# Fitting a helical minibinder to a PdaC domain-containing protein

The exposed face of a β-sheet poses an awkward chemical problem. Most of its backbone hydrogen bonds are already satisfied, so a partner must work with a shallow patchwork of nonpolar, polar and charged groups, paying for each polar group it strips of water. The site considered here, a set of strands bordered by loops, belongs to a deacetylase PdaC domain-containing protein from Xanthomonadaceae.

Target sequence: MNRLVWGSSAAAVLLLALAGCKQDEQAVPATPAAEPVQAPVAAAPAAAELSDVIENTPSYVIGISYPPAAAKYPGLAAALSEYAGHAKADLLKSVSELGNDKPTAPYELSLAFDMLVETPAVVAVSADGSSYTGGAHGQPLVARFVWLPEQQRLLKAEDLVASAKGWQAISDFTEDKLLEQATVRAQGEDMSPEEQQAQVRNLSKMIDEGTAADATNFSQFQPVMDAAGKISALRFVFPPYQVGPYSDGTQTVDVPAAVLLPHVAADYRGLFAHP

The binder was a 70-residue miniprotein that met this site with two helices.

Starting sequence: SDNFRKLQLRLLEALLKQLEEAIERGDDEGAEAAIKFIRRMMAAAKAEDPDDEELKKLEEELEDIKAEAE

Backbone model:
């Protein structure tokens, strides 16, 4: 369909489904032929806020890497930049506290963001990294961001499930799965049945505490998408130390939509696959 | 993640360059610190993927730099 006869930029502005938009108010002129996706000045300047960082000094090293596609979502990009900025500020504060002391090795921040899911309804980004300010190993950085383009907000655990009964169901499911995983790992090691049982018993205490029925224990999650673009499960992410020792690393549990849906707030049920 | 792996390798490359520069200017303390940090980061990266060819090249580069400094 060719609107070139009207050729005026005004025709392009009128394409908006928000025909109820008060077009002739003085706010109109900013958007004629320039597509918001390709042309918005805000997107281009915001790309500088998401530029990769490699800073290398005798006292510290900072590396931050962003997925380019995140720049399409200014609210998400701002959240990623804020997370990275906070991590960088914490590292630089530790560097400033050295004063005249020289560290045994440079302090390091390494932080990578990765695009996990990009659909019209759901966008998800991982943050994975380490912050080293001395000692045996760095502090792990693990976060997940679930952006909802239609709602223009991050999906938070406490908004997704508001009931104590819902968190108890998620807690019970994740605890059972983590105990199953711990048992399988112990069976794969060269140890006696008694040692396997003792290891699993020690892990069960950490798992019980780390999966207690509270939204704060489930704040890191990412969607698992089906072929229809619906959430078929949420993958809950447990950083090192939450449900196991540092050496066990980050652990995850996929909680199926069927378990979640009875407890998901009405505003978000449409994101999920329904059996 | 793939992005985290790529970042690790880019940081190692930057640190190897810093080591070469420290050696060239005679900064023995800076060179010794850089070697220790490079080794720690290489050990972490190797544990995640011991067969990474780019990491192997960076390990060889470290050894070459050290050998020339002797």
């Amino acid at each position: 369909m060719n609107r070139l006869v009207w050729g005026s930029s005004a025709a392009a502005v009128l394409l908006l489904a928000l025909a109820g938009c008060k077009q002739d108010e003085q706010a109109v002129p900013a958007t004629p032929a320039a597509e918001p996706v390709q042309a918005p000045v805000a997107a281009a300047p915001a790309a500088a806020e998401l530029s990769d960082v490699i800073e290398n000094t005798p006292s510290y090293v900072i590396g931050i890497s962003y997925p380019p596609a995140a720049a399409k979502y200014p609210g998400l990009a701002a959240a990623l930049s804020e997370y990275a900025g906070h991590a960088k500020a914490d590292l630089l504060k530790s560097v400033s506290e050295l004063g005249n002391d020289k560290p045994t090795a440079p302090y390091e921040l390494s932080l990578a963001f990765d695009m996990l899911v990009e659909t019209p309804a759901v966008v998800a980004v991982s943050a994975d990294g380490s912050s080293y300010t001395g000692g045996a190993h760095g502090q792990p950085l693990v976060a997940r961001f679930v952006w909802l383009p239609e709602q223009q907000r991050l999906l938070k655990a406490e908004d997704l499930v508001a009931s104590a009964k819902g968190w108890q169901a998620i807690s019970d499911f994740t605890e059972d799965k983590l105990l199953e995983q711990a048992t399988v790992r112990a069976q794969g090691e060269d140890m006696s049945p008694e040692e396997q049982q003792a290891q699993v018993r020690n892990l069960s205490k950490m798992i019980d505490e780390g999966t207690a029925a509270d939204a704060t224990n489930f704040s890191q999650f990412q969607p698992v998408m089906d072929a229809a673009g619906k959430i078929s499960a949420l993958r809950f992410v447990f950083p090192p130390y939450q449900v196991g020792p540092y050496s066990d690393g980050t652990q995850t549990v996929d909680v199926p939509a069927a378990v979640l849906l009875p407890h998901v707030a009405a505003d978000y049920r449409g994101l999920f696959a329904h059996p | 993640s793939d992005n985290f792996r790529k970042l690790q390798l880019r940081l190692l490359e930057a640190l190897l360059k810093q080591l070469e520069e420290a050696i060239e200017r005679g900064d023995d303390e800076g060179a010794e610190a850089a070697i220790k940090f490079i080794r720690r980061m290489m050990a972490a990266a190797k544990a995640e993927d011991p067969d990474d060819e780019e990491l192997k090249k960076l390990e060889e580069e470290l050894e070459d730099i050290k050998a020339e400094a002797e």

All structures and outcomes below were predicted by modeling, and none was tested by experiment. Each mutant was made from the running best, initially the starting design, and compared with it. Every change refers to a binder residue.

## L11->K and E29->F

This pair of changes seemed to hurt predicted binding. On helix 1, L11 had rested against target I54, V61 and G63, while E29 on helix 2 had formed a salt bridge with target K102. The mutant could not be placed reliably on the target. Burying a lysine in a nonpolar patch was a plausible cost, but so was losing the salt bridge.

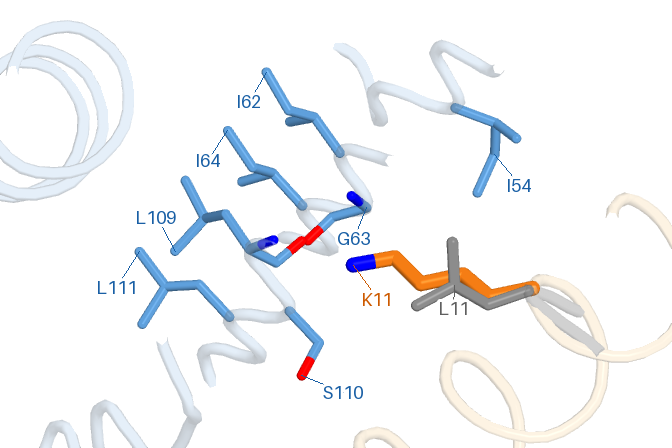
L11->K laid onto the earlier pose near target I54, G63 and S110, with the old side chain gray, the new one orange and target residues blue. Throughout, dashed lines are the polar contacts of just the one model drawn; a bond that most other predictions lack is treated as absent in the text.

## R10->K and F37->R

This mutant was expected to bind less tightly than the running best. Binder R10 had paired with target D52, and F37 had covered target V61, A105 and P106. No dependable model of the new complex emerged. Lysine might have paired less well than arginine's broad guanidinium group, or the new charge at position 37 might have suited its nonpolar neighbors poorly.

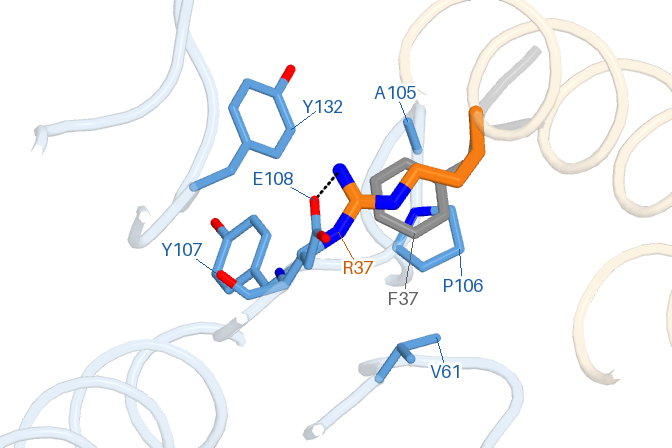
F37->R beside target V61, A105, P106 and E108.

## L11->R and L15->I

Modeling suggested that the binder lost much of its affinity upon these changes. Both leucines had touched target V61, and the mutant's position on the target was uncertain. A second loss with a positive charge at position 11 suggested that this spot needed a nonpolar residue, although the branched isoleucine at 15 could have contributed.

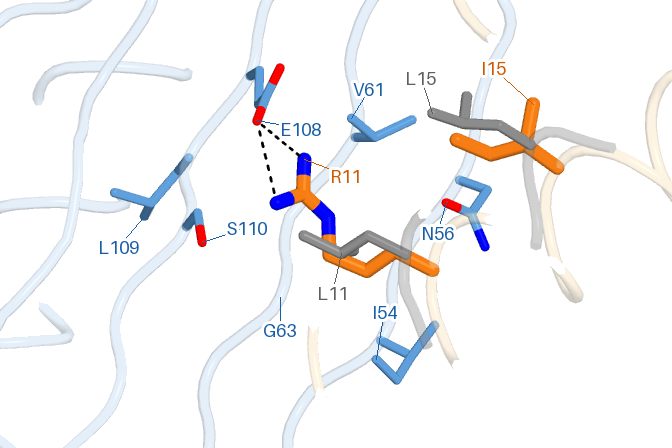
L11->R and L15->I near target I54, V61 and G63.

## A14->V and Q18->M

Computed against the running best, the outcome was positive for binding. Binder A14 had only grazed target I54 and N56, whereas the larger valine settled against both. Methionine at 18 gave up glutamine's hydrogen bond to target N56 and lightly brushed N56 and T57. Better filling at 14 might have outweighed that loss, but the changes were not separated. Both were carried forward.

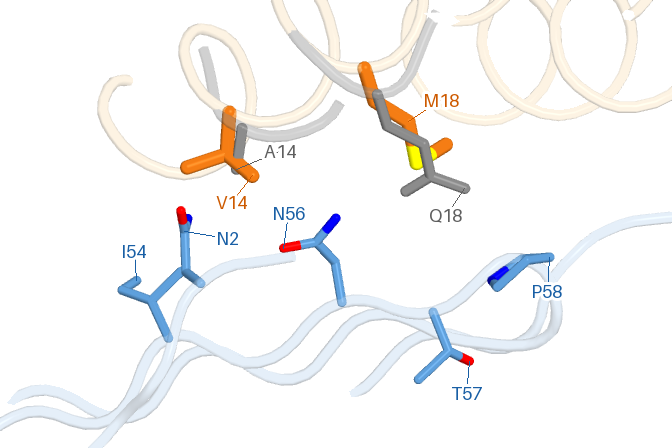
A14->V and Q18->M with target I54, N56, T57 and P58.

## N3->E and L11->I

With these changes, the binder was predicted to hold the target more tightly. Binder N3 had hydrogen-bonded to the backbone of target F113; E3 lost that bond and lay against target D114, a like charge. I11 touched target G63, as leucine had. Elsewhere, binder F4 and A33 gained contact with target S110 and P58, respectively, while binder S1 left target D114 and binder V14 left target N56. These contacts did not readily explain the gain. Both changes joined the running best.

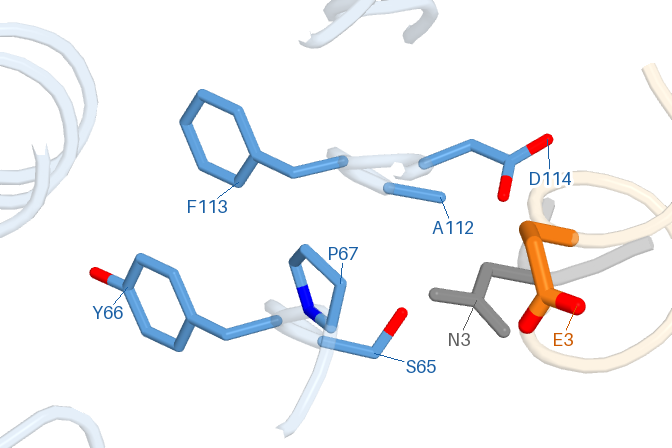
N3->E beside target S65, F113 and D114.

## A22->Q, E24->N and K36->I

In the model, these changes seemed to hurt binding badly. Binder Q22 came just within reach of target P58, and position 24 stayed clear of the interface. Isoleucine at 36 lost lysine's glancing contacts with target T104 and P106, and binder A33 separated from target P58. Such modest differences left the size of the loss unexplained.

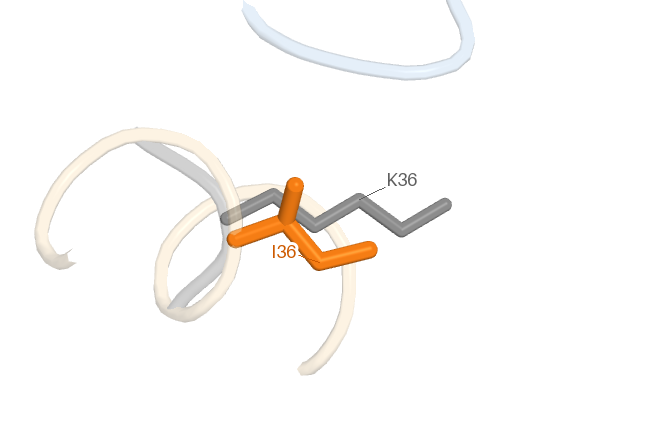
K36->I, with the old binder laid onto the new pose and no target residue close enough to draw.

## E3->K and M41->E

This mutant was expected to bind far less tightly than the running best. Binder K3 gained hydrogen bonds to target S65 and the backbone of target Y66. However, M41 had lain against target E108, and its replacement put one carboxylate beside another. Repulsion there was a reasonable suspect, though K3 could not be cleared merely because its contacts looked attractive.

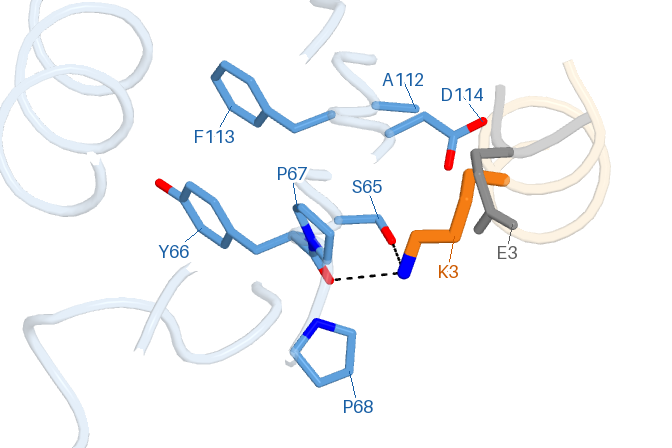
E3->K near target S65, Y66 and D114.

## G30->W, A33->I and A44->E

Modeling suggested that the binder lost affinity upon these changes. W30 lay against target P58, P103 and P106 and hydrogen-bonded to the P58 backbone. I33 met target T104 and A105, and E44 just reached target G138. The binder also shifted, and its F37 lost contact with target V61. The added bulk might have displaced helix 2, showing how new contacts need not mean a better fit.

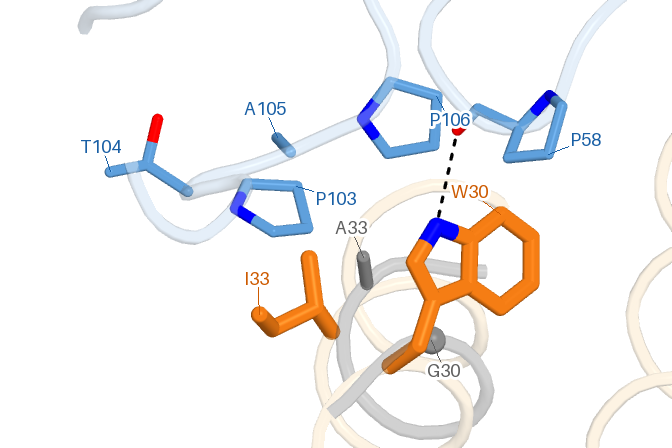
G30->W and A33->I near target P58, P103, T104, A105 and P106, with the old binder laid onto the new pose.

## E3->K and V14->I

Against the running best, the computed outcome was strongly negative for binding. K3 still touched target D114 and I14 still touched target I54, but binder I11 lost contact with target G63. The larger residue at 14 might have propped helix 1 away from the sheet. Lysine at 3 had now appeared in two large losses despite complementing the charge of target D114, although never as the only change.

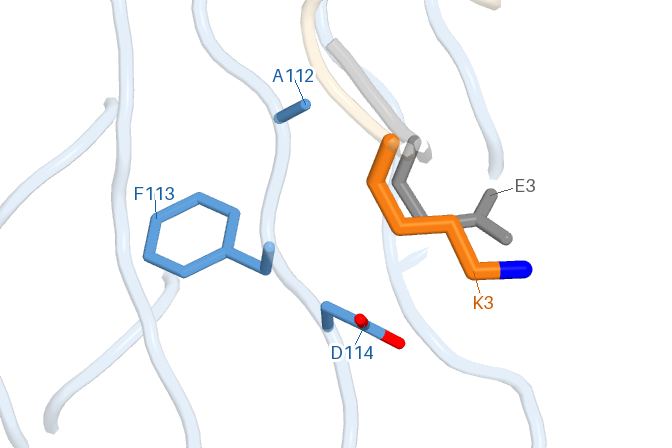
E3->K with target A112, F113 and D114.

## Q8->R, F37->G and A44->E

On this binder, these changes were predicted to tighten binding greatly. R8, like the glutamine before it, made no lasting target contact. Glycine at 37 removed a ring that had rested on target Y60, V61 and P106, and the binder shifted. E44 now lay against target H137 and hydrogen-bonded to the backbone of target G138. Binder F4, I11 and V14 gained contact with target D128, S110 and N56, respectively, while contacts of binder F4, V14 and A33 with target A112, I54 and P58 were lost.

A44->E had earlier accompanied a loss, when the glutamate scarcely reached this loop. Removing the ring might have let helix 2 bring it into place, but no single change could be credited. All three were carried forward.

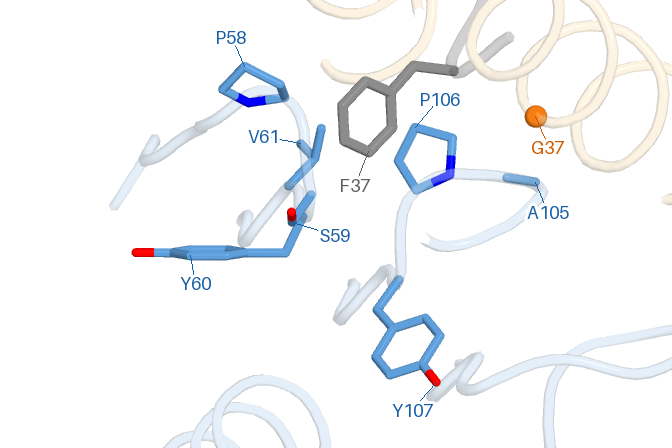
F37->G beside target Y60, V61, A105 and P106.

## E29->D, R40->A and E44->N

These changes seemed to do severe harm to predicted binding. Alanine at 40 removed arginine's salt bridge to target E108 and its packing against target Y132. The shorter N44 only skimmed target H137, G138 and Y246, without the backbone hydrogen bond. Position 29 remained in marginal contact with target K102, so positions 40 and 44 were the likelier causes.

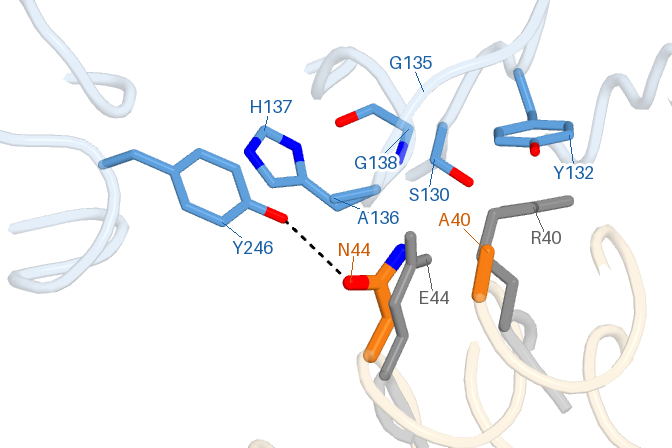
R40->A and E44->N near target Y132, A136, H137 and G138.

## E3->L and L7->A

This mutant was expected to bind much more weakly than the running best, and it could not be positioned with confidence. Binder L7 had spread across target G63, S110, L111 and A112. Small residues leave room on a sheet that leucine can fill and alanine cannot, which offered a likely explanation. Placing a leucine at position 3, beside target D114, might also have been costly.

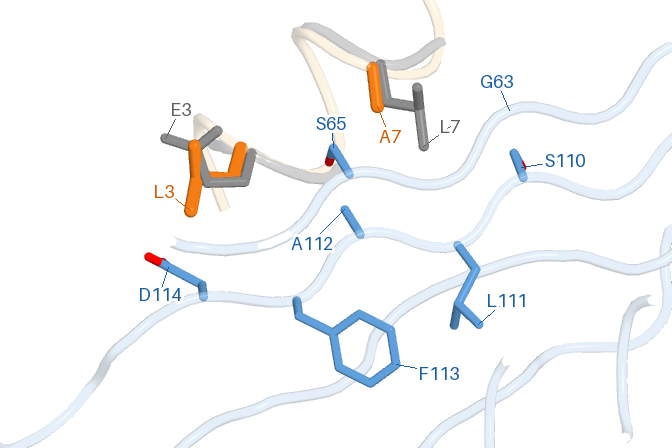
E3->L and L7->A laid onto the earlier pose near target G63, S110, A112 and D114.

## R40->D and E44->L

Modeling suggested a large loss of affinity upon these changes. Neither new side chain kept a stable hold on the target. Aspartate could not replace arginine as a partner for target E108, and leucine's side chain could not hydrogen-bond to target G138. New contacts from binder F4 and K36 to target A112 and A105 evidently did not compensate.

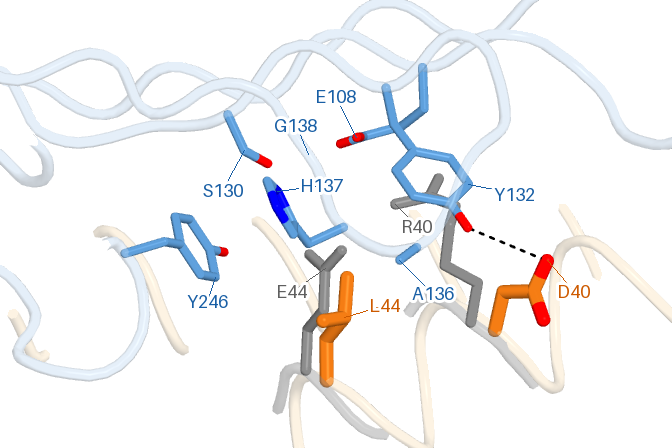
R40->D and E44->L with target E108, Y132, H137 and G138.

## A22->Q and E24->D

Computed against the running best, the outcome was essentially flat, and the changes were not kept. Q22 grazed target P58, and D24 stayed off the interface. Binder K36 gained contact with target T104, while binder L15 and M18 lost contact with target P106 and N56. This tolerance hinted that A22->Q had not driven the earlier loss with E24->N and K36->I, although the binder had since changed.

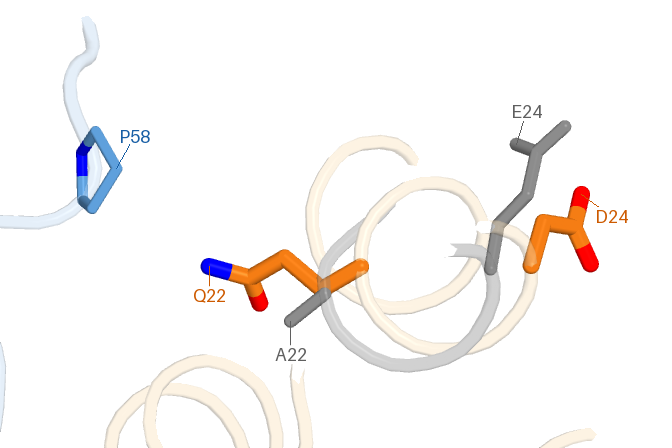
A22->Q and E24->D with target P58.

## E29->R and E44->R

With these changes, the binder was predicted to hold the target far more loosely. R29 lost the faint contact with target K102. R44 hydrogen-bonded to target S130 but abandoned target H137 and G138. Every replacement of E44 had thus forfeited the bond to that loop and accompanied a large loss, though always alongside another change.

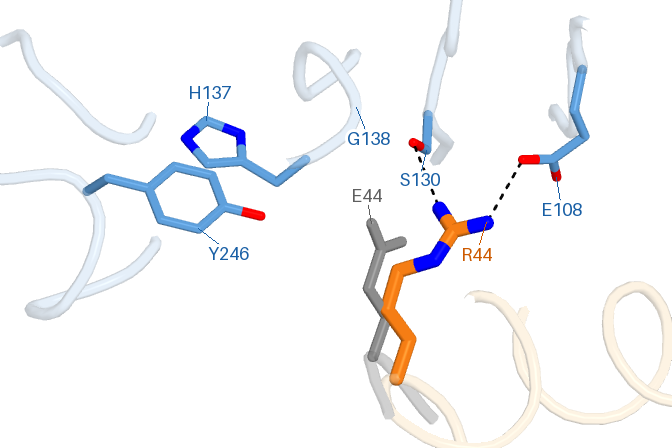
E44->R near target S130, H137 and G138.

## The combined changes: N3->E, Q8->R, L11->I, A14->V, Q18->M, F37->G and A44->E

The overall best was the mutant that introduced Q8->R, F37->G and A44->E. It was predicted to bind far better than the starting design, and its interface was modeled with confidence.

Final sequence: SDEFRKLRLRILEVLLKMLEEAIERGDDEGAEAAIKGIRRMMAEAKAEDPDDEELKKLEEELEDIKAEAE

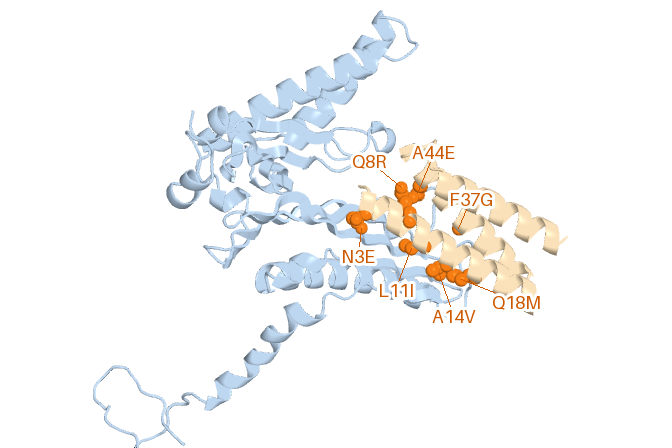
The final complex, with the target pale blue, the binder pale orange and side chains that differ from the start as orange spheres.

## What the predictions favored

On helix 1, the predictions favored a nonpolar stripe along the sheet. Binder F4 covered target S110, D128 and G129, while L7 and I11 filled the space over target G63 and S110. Binder V14, L15 and M18 gathered around target V61, and R10 paired with target D52. Glutamate was accepted at position 3 despite neighboring target D114, for reasons the contacts did not reveal.

On helix 2, they favored arginine at 40 against target E108 and Y132, uncharged methionine at 41 beside target E108, and glutamate at 44 reaching target H137 and G138, in combination with glycine at 37.

Because changes always came in groups, the warnings remained inferences. The predictions argued against positive charge at 3 or 11, a small residue at 7, more bulk than valine at 14, large residues at 30 and 33, acids at 40 or 41, and any of the tested replacements for glutamate at 44.